# Side-chain swaps in a minibinder against a bacterial aldehyde-activating protein

This site on a bacterial aldehyde-activating protein poses a mixed chemical problem. Valine, methionine and phenylalanine side chains lie beside arginines, while nearby loops present tyrosines and acidic groups. A binder has to cover nonpolar surface while compensating any polar group that it cuts off from water.

Target sequence: MTKRTAACSCGQLHLACNGEPVRISICHCLECQKRTGSIFGAQARYPREQVTIEGDSSQWTRRGDSGESATFHFCPTCGATVYWEPNAMPGFVSVAVGAFADPAFPPPYVSVYEERVHPWALALGELPLERHF

The starting design is a 68-residue minibinder that meets the site with two helices: HLSREEKVQIIRRLQEIYDELAHQIHKLNEQLKKASGDERKKIEKEIEEVKAKVRIVLKMIAIVEASL

Predicted complex (target, then binder):
């Protein structure tokens, strides 16, 4: 059985995630951009029984456009958001893909709210970037 | 009886439907900001109809998840 660990930057808030997530997605909505401070949110959704949560979290509950809310958990020490609970789907936990700190983490196969995309983000490999290895 | 893998695929499909419905509500709420009078009432009714579908989809997800 696959085991993956997600953690905040300082490590005190961490999750043991067993098995595979049921969904891996990216969300371009402006709230996900604000929450991450990035150009989209990337998340893996797990059944809650596959996840063991340790450490302290601070919480923020936000209502989405459908009227459903989500409760976001972030580390009170380092500020990193590690996971959130879609309150309409209490049997599931969403985990920030970046919190796994693993470039081998499986890719997303769902992209939502693409009318909010930063257009260059769809073609990152084509940008004239200075590349450092 | 369905395998765990088949149930996961059903959950994925139901969550896609949920995303579509949530996006419809988002677009209707954007229209509502610009509407007045009878158009507002029409849009509000449409939002409630989509929300009813959302509740059904969420119940189906919960049923399938509970059987994992």
């Amino acid at each position: 059985m696959t085991k993956r660990t997600a953690a905040c930057s300082c490590g005190q808030l961490h999750l043991a995630c067993n098995g595979e997530p049921v969904r891996i997605s990216i969300c371009h909505c402006l709230e996900c951009q604000k929450r991450t401070g990035s150009i989209f949110g990337a998340q893996a959704r797990y059944p809650r029984e596959q996840v063991t949560i340790e450490g302290d979290s601070s919480q923020w509950t936000r209502r989405g456009d459908s009227g459903e809310s989500a409760t976001f958990h972030f580390c009170p020490t380092c500020g990193a958001t590690v996971y959130w609970e879609p309150n309409a789907m209490p049997g599931f936990v969403s985990v920030a893909v970046g919190a796994f700190a693993d470039p081998a983490f499986p890719p997303p196969y769902v992209s939502v709210y693409e009318e909010r995309v930063h257009p260059w983000a769809l073609a990152l490999g084509e940008l004239p970037l200075e590349r450092h290895f | 009886h369905l395998s765990r893998e088949e149930k996961v695929q059903i959950i994925r499909r139901l969550q896609e439907i949920y995303d579509e419905l949530a996006h419809q509500i988002h677009k209707l709420n954007e229209q509502l900001k610009k509407a007045s009078g009878d158009e507002r009432k029409k849009i509000e009714k449409e939002i409630e109809e989509v929300k009813a579908k959302v509740r059904i989809v969420l119940k189906m997800i919960a049923i399938v998840e509970a059987s994992l």

All structures and outcomes here come from computational assessment of the interface, not from experiment. Each variant is built on and compared with the reference, meaning the best design so far, which is initially the starting design.

## Ile25 to Val and Glu65 to Ser

Binder Ile25, on helix 1, rests against target Ser66. Binder Glu65, on helix 2, lies over the target's Gly91 and Phe92, close to the like-charged Glu49. The variant scores below the reference and is set aside. Its placement is uncertain, so the cause is unclear, though shortening both side chains may cost more in packing than it saves in repulsion.

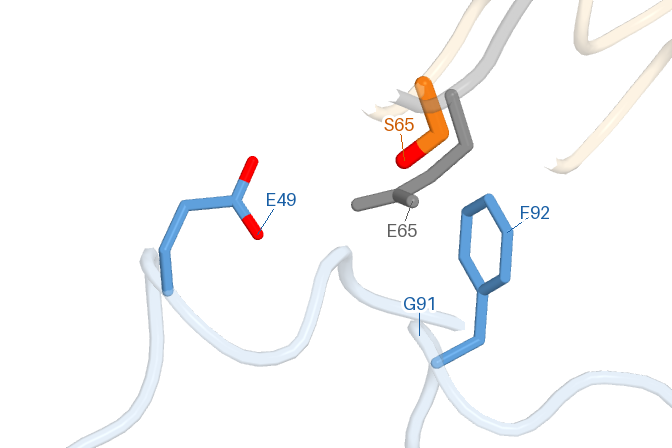
Binder Glu65 to Ser, with the old side chain in gray, the new one in orange, and target Glu49, Gly91 and Phe92 in blue. Only one of the repeated predictions is pictured each time, with dashes for its possible hydrogen bonds; the description keeps to bonds found in a majority of the models.

## His26 to Arg and Glu65 to Lys

On helix 1, binder His26 hydrogen-bonds to target Asp65 and touches target Tyr113. The second swap reverses the charge beside target Glu49. Together they are predicted to weaken binding greatly, and no reliable arrangement of the complex emerges. Putting positive charges near acidic groups is apparently not enough, perhaps because the new side chains fit poorly.

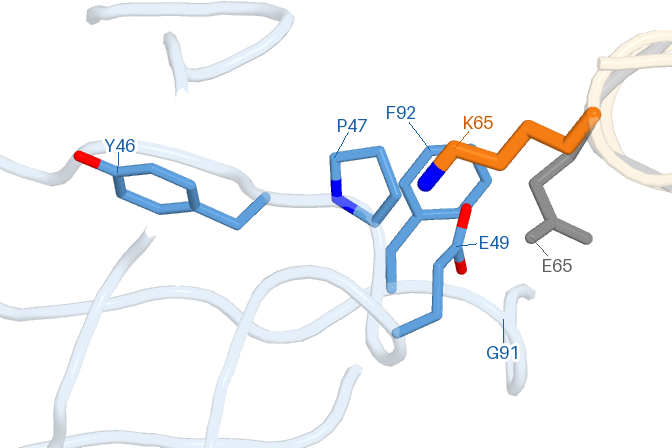
Binder Glu65 to Lys, overlaid on the reference pose, with target Tyr46, Pro47, Glu49, Gly91 and Phe92.

## His26 to Arg and Leu58 to Phe

Binder His26, the partner of target Asp65, is replaced along with Leu58, which reaches from helix 2 to target Ala88 and Met89. The result is a far poorer predicted binder, whose contacts cannot be assigned. Arginine at 26 is shared with the previous variant, which casts suspicion on it without isolating its effect.

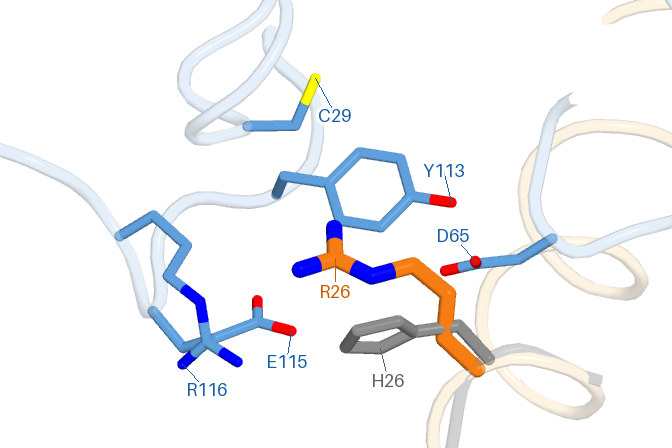
Binder His26 to Arg, overlaid on the reference pose, with target Cys29, Asp65, Tyr113, Glu115 and Arg116.

## Ala22 to Gln and Glu65 to Val

Binder Ala22, on helix 1, only grazes target Ser66 and Tyr113, while binder Glu65 covers target Gly91 and Phe92. This pair is expected to reduce affinity. The model leaves the binding geometry unresolved. Glutamine may need more room than position 22 offers, and valine is a weaker helix former than glutamate.

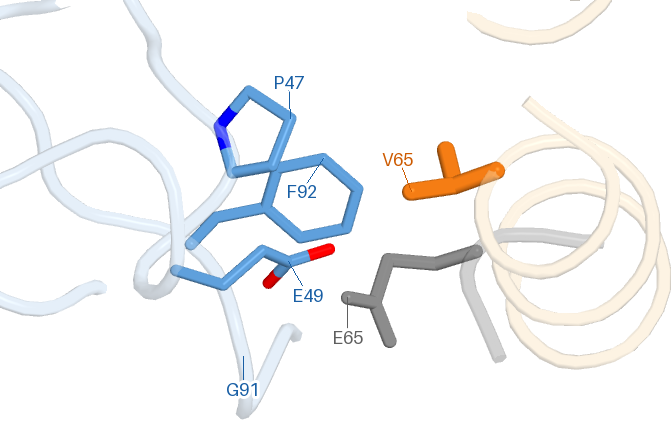
Binder Glu65 to Val beside target Pro47, Glu49, Gly91 and Phe92.

## Asp19 to Asn

Binder Asp19, on helix 1, forms a salt bridge with target Arg23 and leans on target Val112. This single swap is predicted to destabilize the complex severely. No dependable structure results, but asparagine keeps roughly the shape of aspartate while dropping its charge, so the lost ion pair is the likely cause.

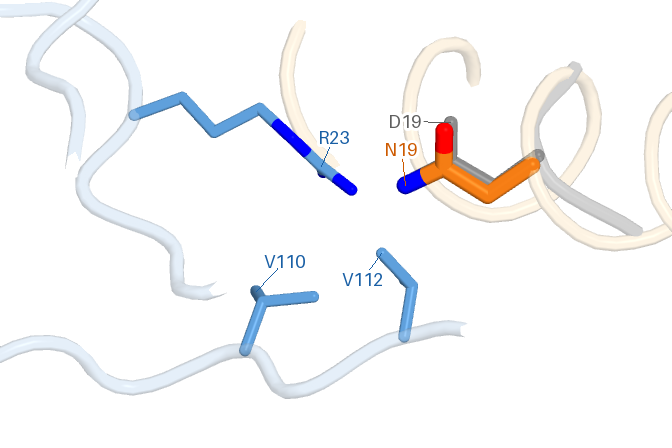
Binder Asp19 to Asn, overlaid on the reference pose, with target Arg23, Val110 and Val112.

## Gln15 to Val and Lys51 to Met

Binder Gln15, on helix 1, sits among the target's Arg23, Arg45 and Met89 and hydrogen-bonds to Arg45. Binder Lys51, on helix 2, brushes target Ser66. The variant scores far below the reference and cannot be placed with confidence. Valine cannot make the hydrogen bond and may be too short to compensate through packing, although the methionine could also contribute.

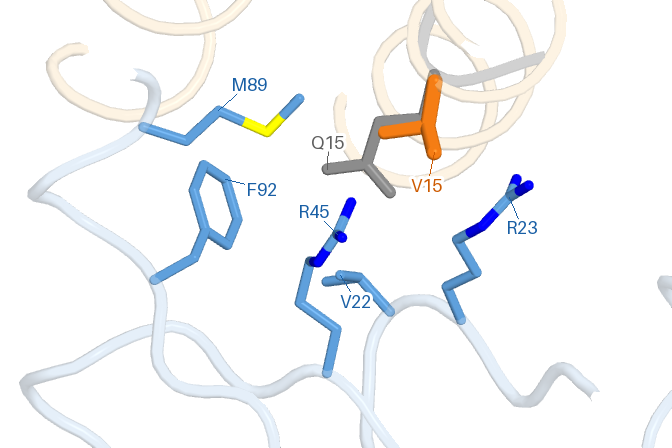
Binder Gln15 to Val, overlaid on the reference pose, with target Val22, Arg23, Arg45, Met89 and Phe92.

## Gln15 to Phe

Here binder Gln15 alone changes, giving up its hydrogen bond to target Arg45. The swap is predicted to strengthen binding, and this variant becomes the reference. Phe15 still contacts the target's Arg23, Arg45 and Met89 and also reaches its Val22 and Phe92. A broad ring probably buries enough nonpolar surface to outweigh the missing bond.

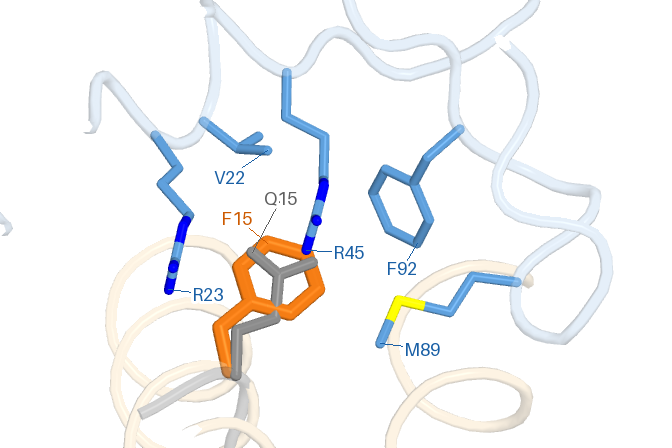
Binder Gln15 to Phe among target Val22, Arg23, Arg45, Met89 and Phe92.

## Ala22 to Pro and Ile61 to Val

Binder Ala22 has only marginal contact with target Tyr113, and Ile61, on helix 2, presses against target Phe92. A large reduction in affinity is expected, and the variant has no trustworthy pose. Proline lacks the backbone NH needed in mid-helix and may distort helix 1, while valine offers the target's ring less surface.

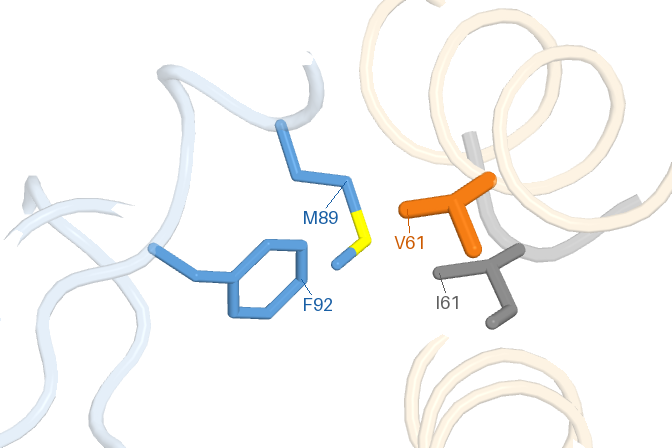
Binder Ile61 to Val with target Met89 and Phe92.

## Glu16 to Asp and Tyr18 to His

Both positions are on binder helix 1, where Glu16 scarcely meets target Arg23 and Tyr18 lies against target Met89. The variant is a better predicted binder, so both swaps join Phe15 in the reference. Asp16 forms a salt bridge with target Arg23, and His18 keeps the methionine contact while hydrogen-bonding to target Glu68. The shorter side chains seem to position their polar groups better, though either swap could account for the gain.

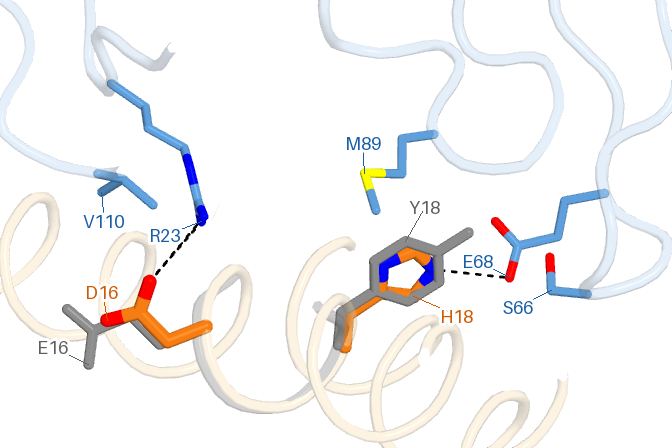
Binder Tyr18 to His and Glu16 to Asp with target Arg23, Ser66, Glu68, Met89 and Val110.

## Ile11 to Leu and Asn29 to Val

Along helix 1, binder Ile11 contacts target Phe92, and binder Asn29 hydrogen-bonds to the backbone of target Asp65. The pair is predicted to stabilize the complex and is carried forward. Leu11 stays on target Phe92, and Val29 now rests on target Asp65, against which binder His26 no longer packs. These contacts do not clearly explain the gain, though leucine's greater preference for helices may help.

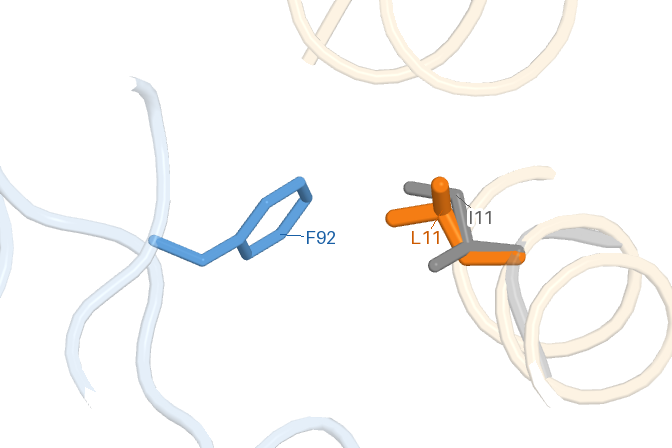
Binder Ile11 to Leu next to target Phe92.

## Arg12 to Met and His18 to Trp

Binder Arg12, on helix 1, hydrogen-bonds to the target's Tyr109 and Val22 backbone, and binder His18 bonds to target Glu68. Replacing both is predicted to weaken binding sharply. Met12 still touches target Tyr109 and Trp18 touches target Met89, but those hydrogen bonds are gone. Nonpolar contact seems a poor substitute, even with binder Asp19 now meeting target Val112.

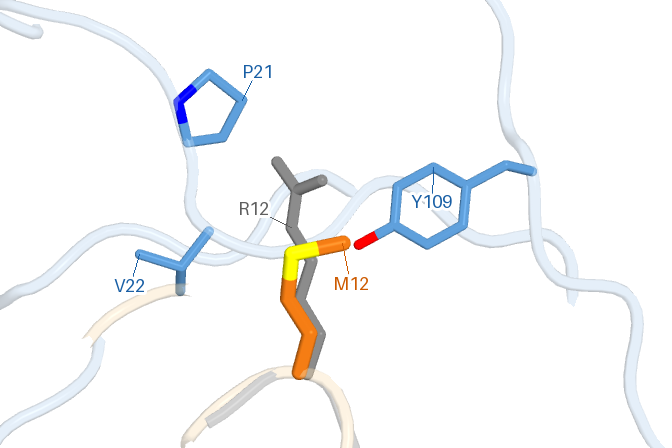
Binder Arg12 to Met with target Pro21, Val22 and Tyr109.

## His18 to Ile and Asp19 to Glu

In the reference, binder His18 engages target Glu68 and Met89, and binder Asp19 pairs with target Arg23. This variant scores far below it. Ile18 makes no consistent contact and Glu19 loses the salt bridge, although binder Lys51 settles against target Ser66. Either loss could be responsible, and the geometry suggests that length matters as well as charge at position 19.

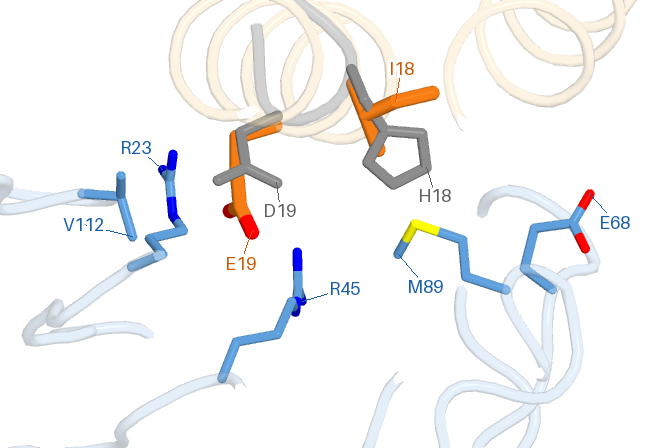
Binder Asp19 to Glu and His18 to Ile with target Arg23, Arg45, Glu68, Met89 and Val112.

## Arg12 to Asp and Glu65 to Phe

Binder Arg12 bonds to target Val22 and Tyr109, while binder Glu65 lies on target Gly91 and Phe92, near target Glu49. Predicted binding is essentially unchanged, and the reference stays. Asp12 switches to target Arg23, forming a salt bridge and a backbone hydrogen bond. Phe65 keeps the old packing, adds target Pro47 and removes the like-charge pairing. Gains and losses may simply cancel.

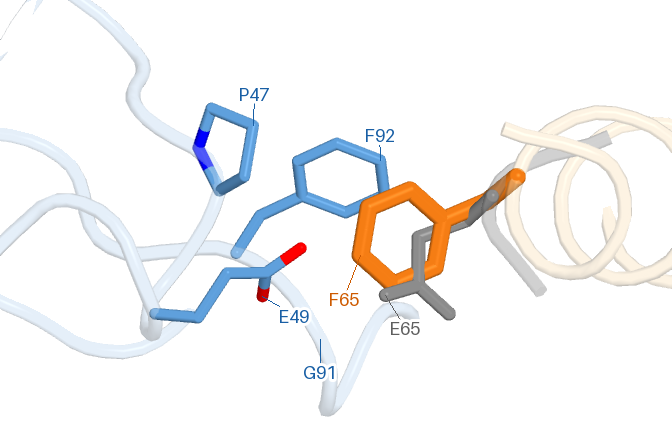
Binder Glu65 to Phe with target Pro47, Glu49, Gly91 and Phe92.

## Asp16 to Pro and Ile25 to Glu

Binder Asp16 pairs with target Arg23, and binder Ile25 sits against target Ser66. These swaps are predicted to destabilize the complex. Glu25 retains the serine contact, but Pro16 hardly reaches the arginine. Hydrogen bonds from binder Arg12 to target Val22 and from binder His26 to target Asp65 also disappear, despite some new packing elsewhere. Such scattered changes suggest that helix 1 shifts, possibly because of the proline.

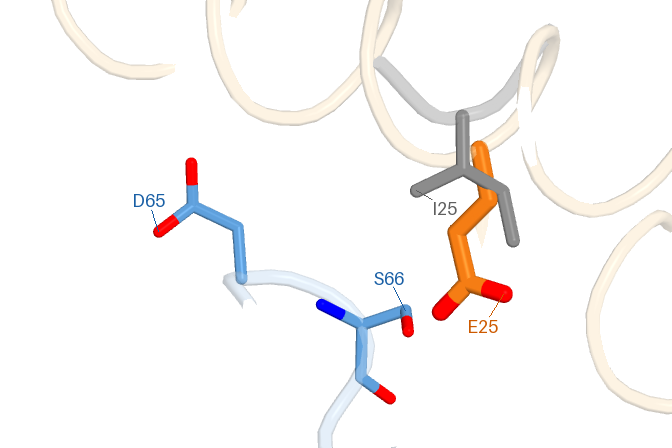
Binder Ile25 to Glu beside target Asp65 and Ser66.

## His23 to Leu and Ile25 to Gln

Binder His23, on helix 1, lies against target Tyr113 and hydrogen-bonds to target Glu115, while binder Ile25 meets target Ser66. The variant is a poorer predicted binder. Leu23 keeps only the tyrosine contact, and Gln25 adds a hydrogen bond to the serine's backbone. That bond apparently cannot offset the one lost, together with reduced packing by binder His18, His26 and Val29.

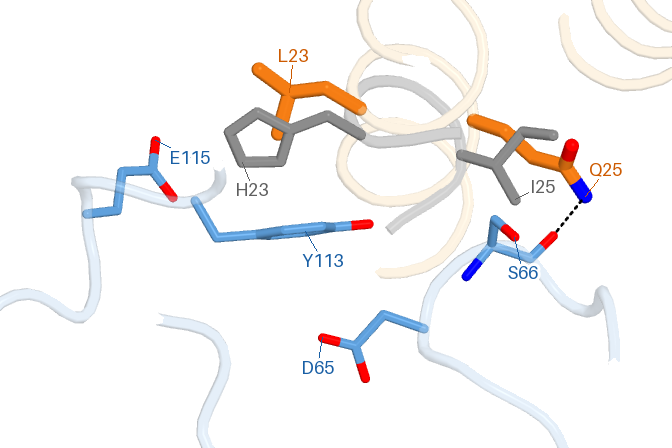
Binder His23 to Leu and Ile25 to Gln with target Asp65, Ser66, Tyr113 and Glu115.

## Lys27 to Tyr and Ile61 to Trp

Binder Lys27, on helix 1, makes glancing contact with target Glu115, and binder Ile61 fits against target Met89 and Phe92. The swaps are expected to reduce affinity substantially. The modelled complex is too uncertain to show why, but tryptophan may be too bulky for the space that isoleucine fills.

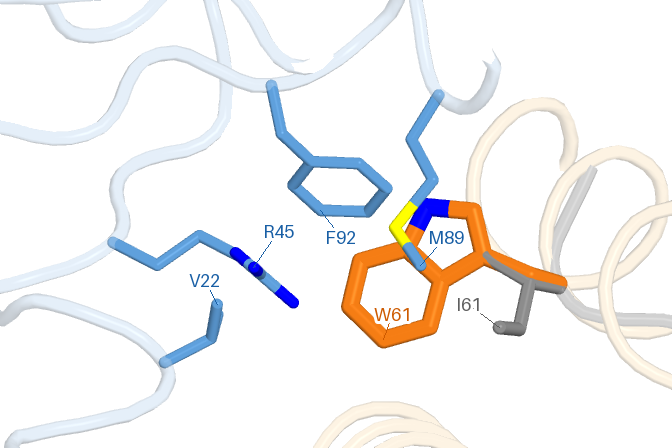
Binder Ile61 to Trp, overlaid on the reference pose, with target Val22, Arg45, Met89 and Phe92.

## Phe15 to Tyr and Ala22 to Tyr

Binder Phe15 nestles among target Val22, Arg23, Arg45, Met89 and Phe92, and binder Ala22 skims target Ser66 and Tyr113. With both tyrosines, the design scores far below the reference and has no well-defined placement. A buried hydroxyl at 15 or crowding at 22 could each explain this.

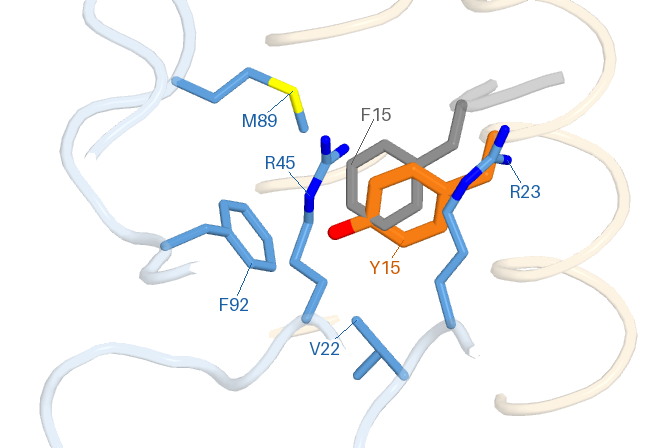
Binder Phe15 to Tyr among target Val22, Arg23, Arg45, Met89 and Phe92.

## The resulting design

The best design overall carries Ile11 to Leu, Gln15 to Phe, Glu16 to Asp, Tyr18 to His and Asn29 to Val. It scores far above the starting design, and its interface is predicted with confidence.

Final sequence: HLSREEKVQILRRLFDIHDELAHQIHKLVEQLKKASGDERKKIEKEIEEVKAKVRIVLKMIAIVEASL

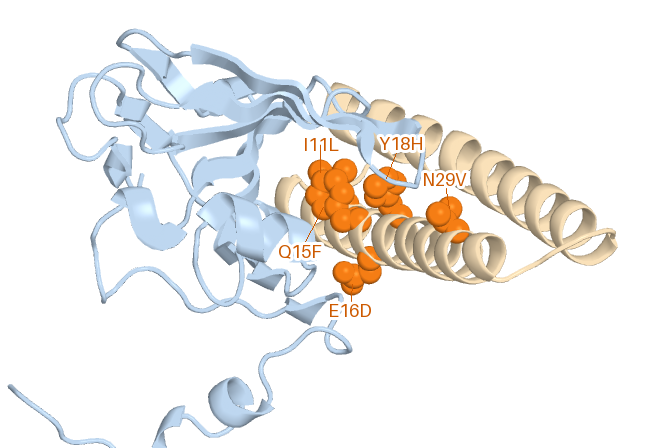
The whole final complex, with the target in pale blue, the binder in pale orange and the side chains that differ from the start as orange spheres.

## What this target wants from a binder

The predictions favor a nonpolar core flanked by closely fitted polar contacts, mostly from helix 1. The clearest evidence, from single swaps, supports binder Phe15 in the patch around target Val22, Met89 and Phe92, and binder Asp19 opposite target Arg23. Binder Leu11, Leu58 and Ile61 complete the core with medium-sized aliphatic side chains.

Paired swaps lend more tentative support to binder Asp16 as another partner for target Arg23, and to histidines at binder positions 18, 23 and 26, which hydrogen-bond to target Glu68, Glu115 and Asp65 respectively. Binder Ile25 and Val29 cover target Ser66 and Asp65. Positions 12 and 65 allow some latitude, since Asp with Phe scores about the same as Arg with Glu.

The predictions disfavor neutralizing binder Asp19. With less certainty, they also argue against proline within helix 1, larger side chains at 22, a much bulkier or a smaller one at 61, and nonpolar replacements for the histidines at 18 and 23.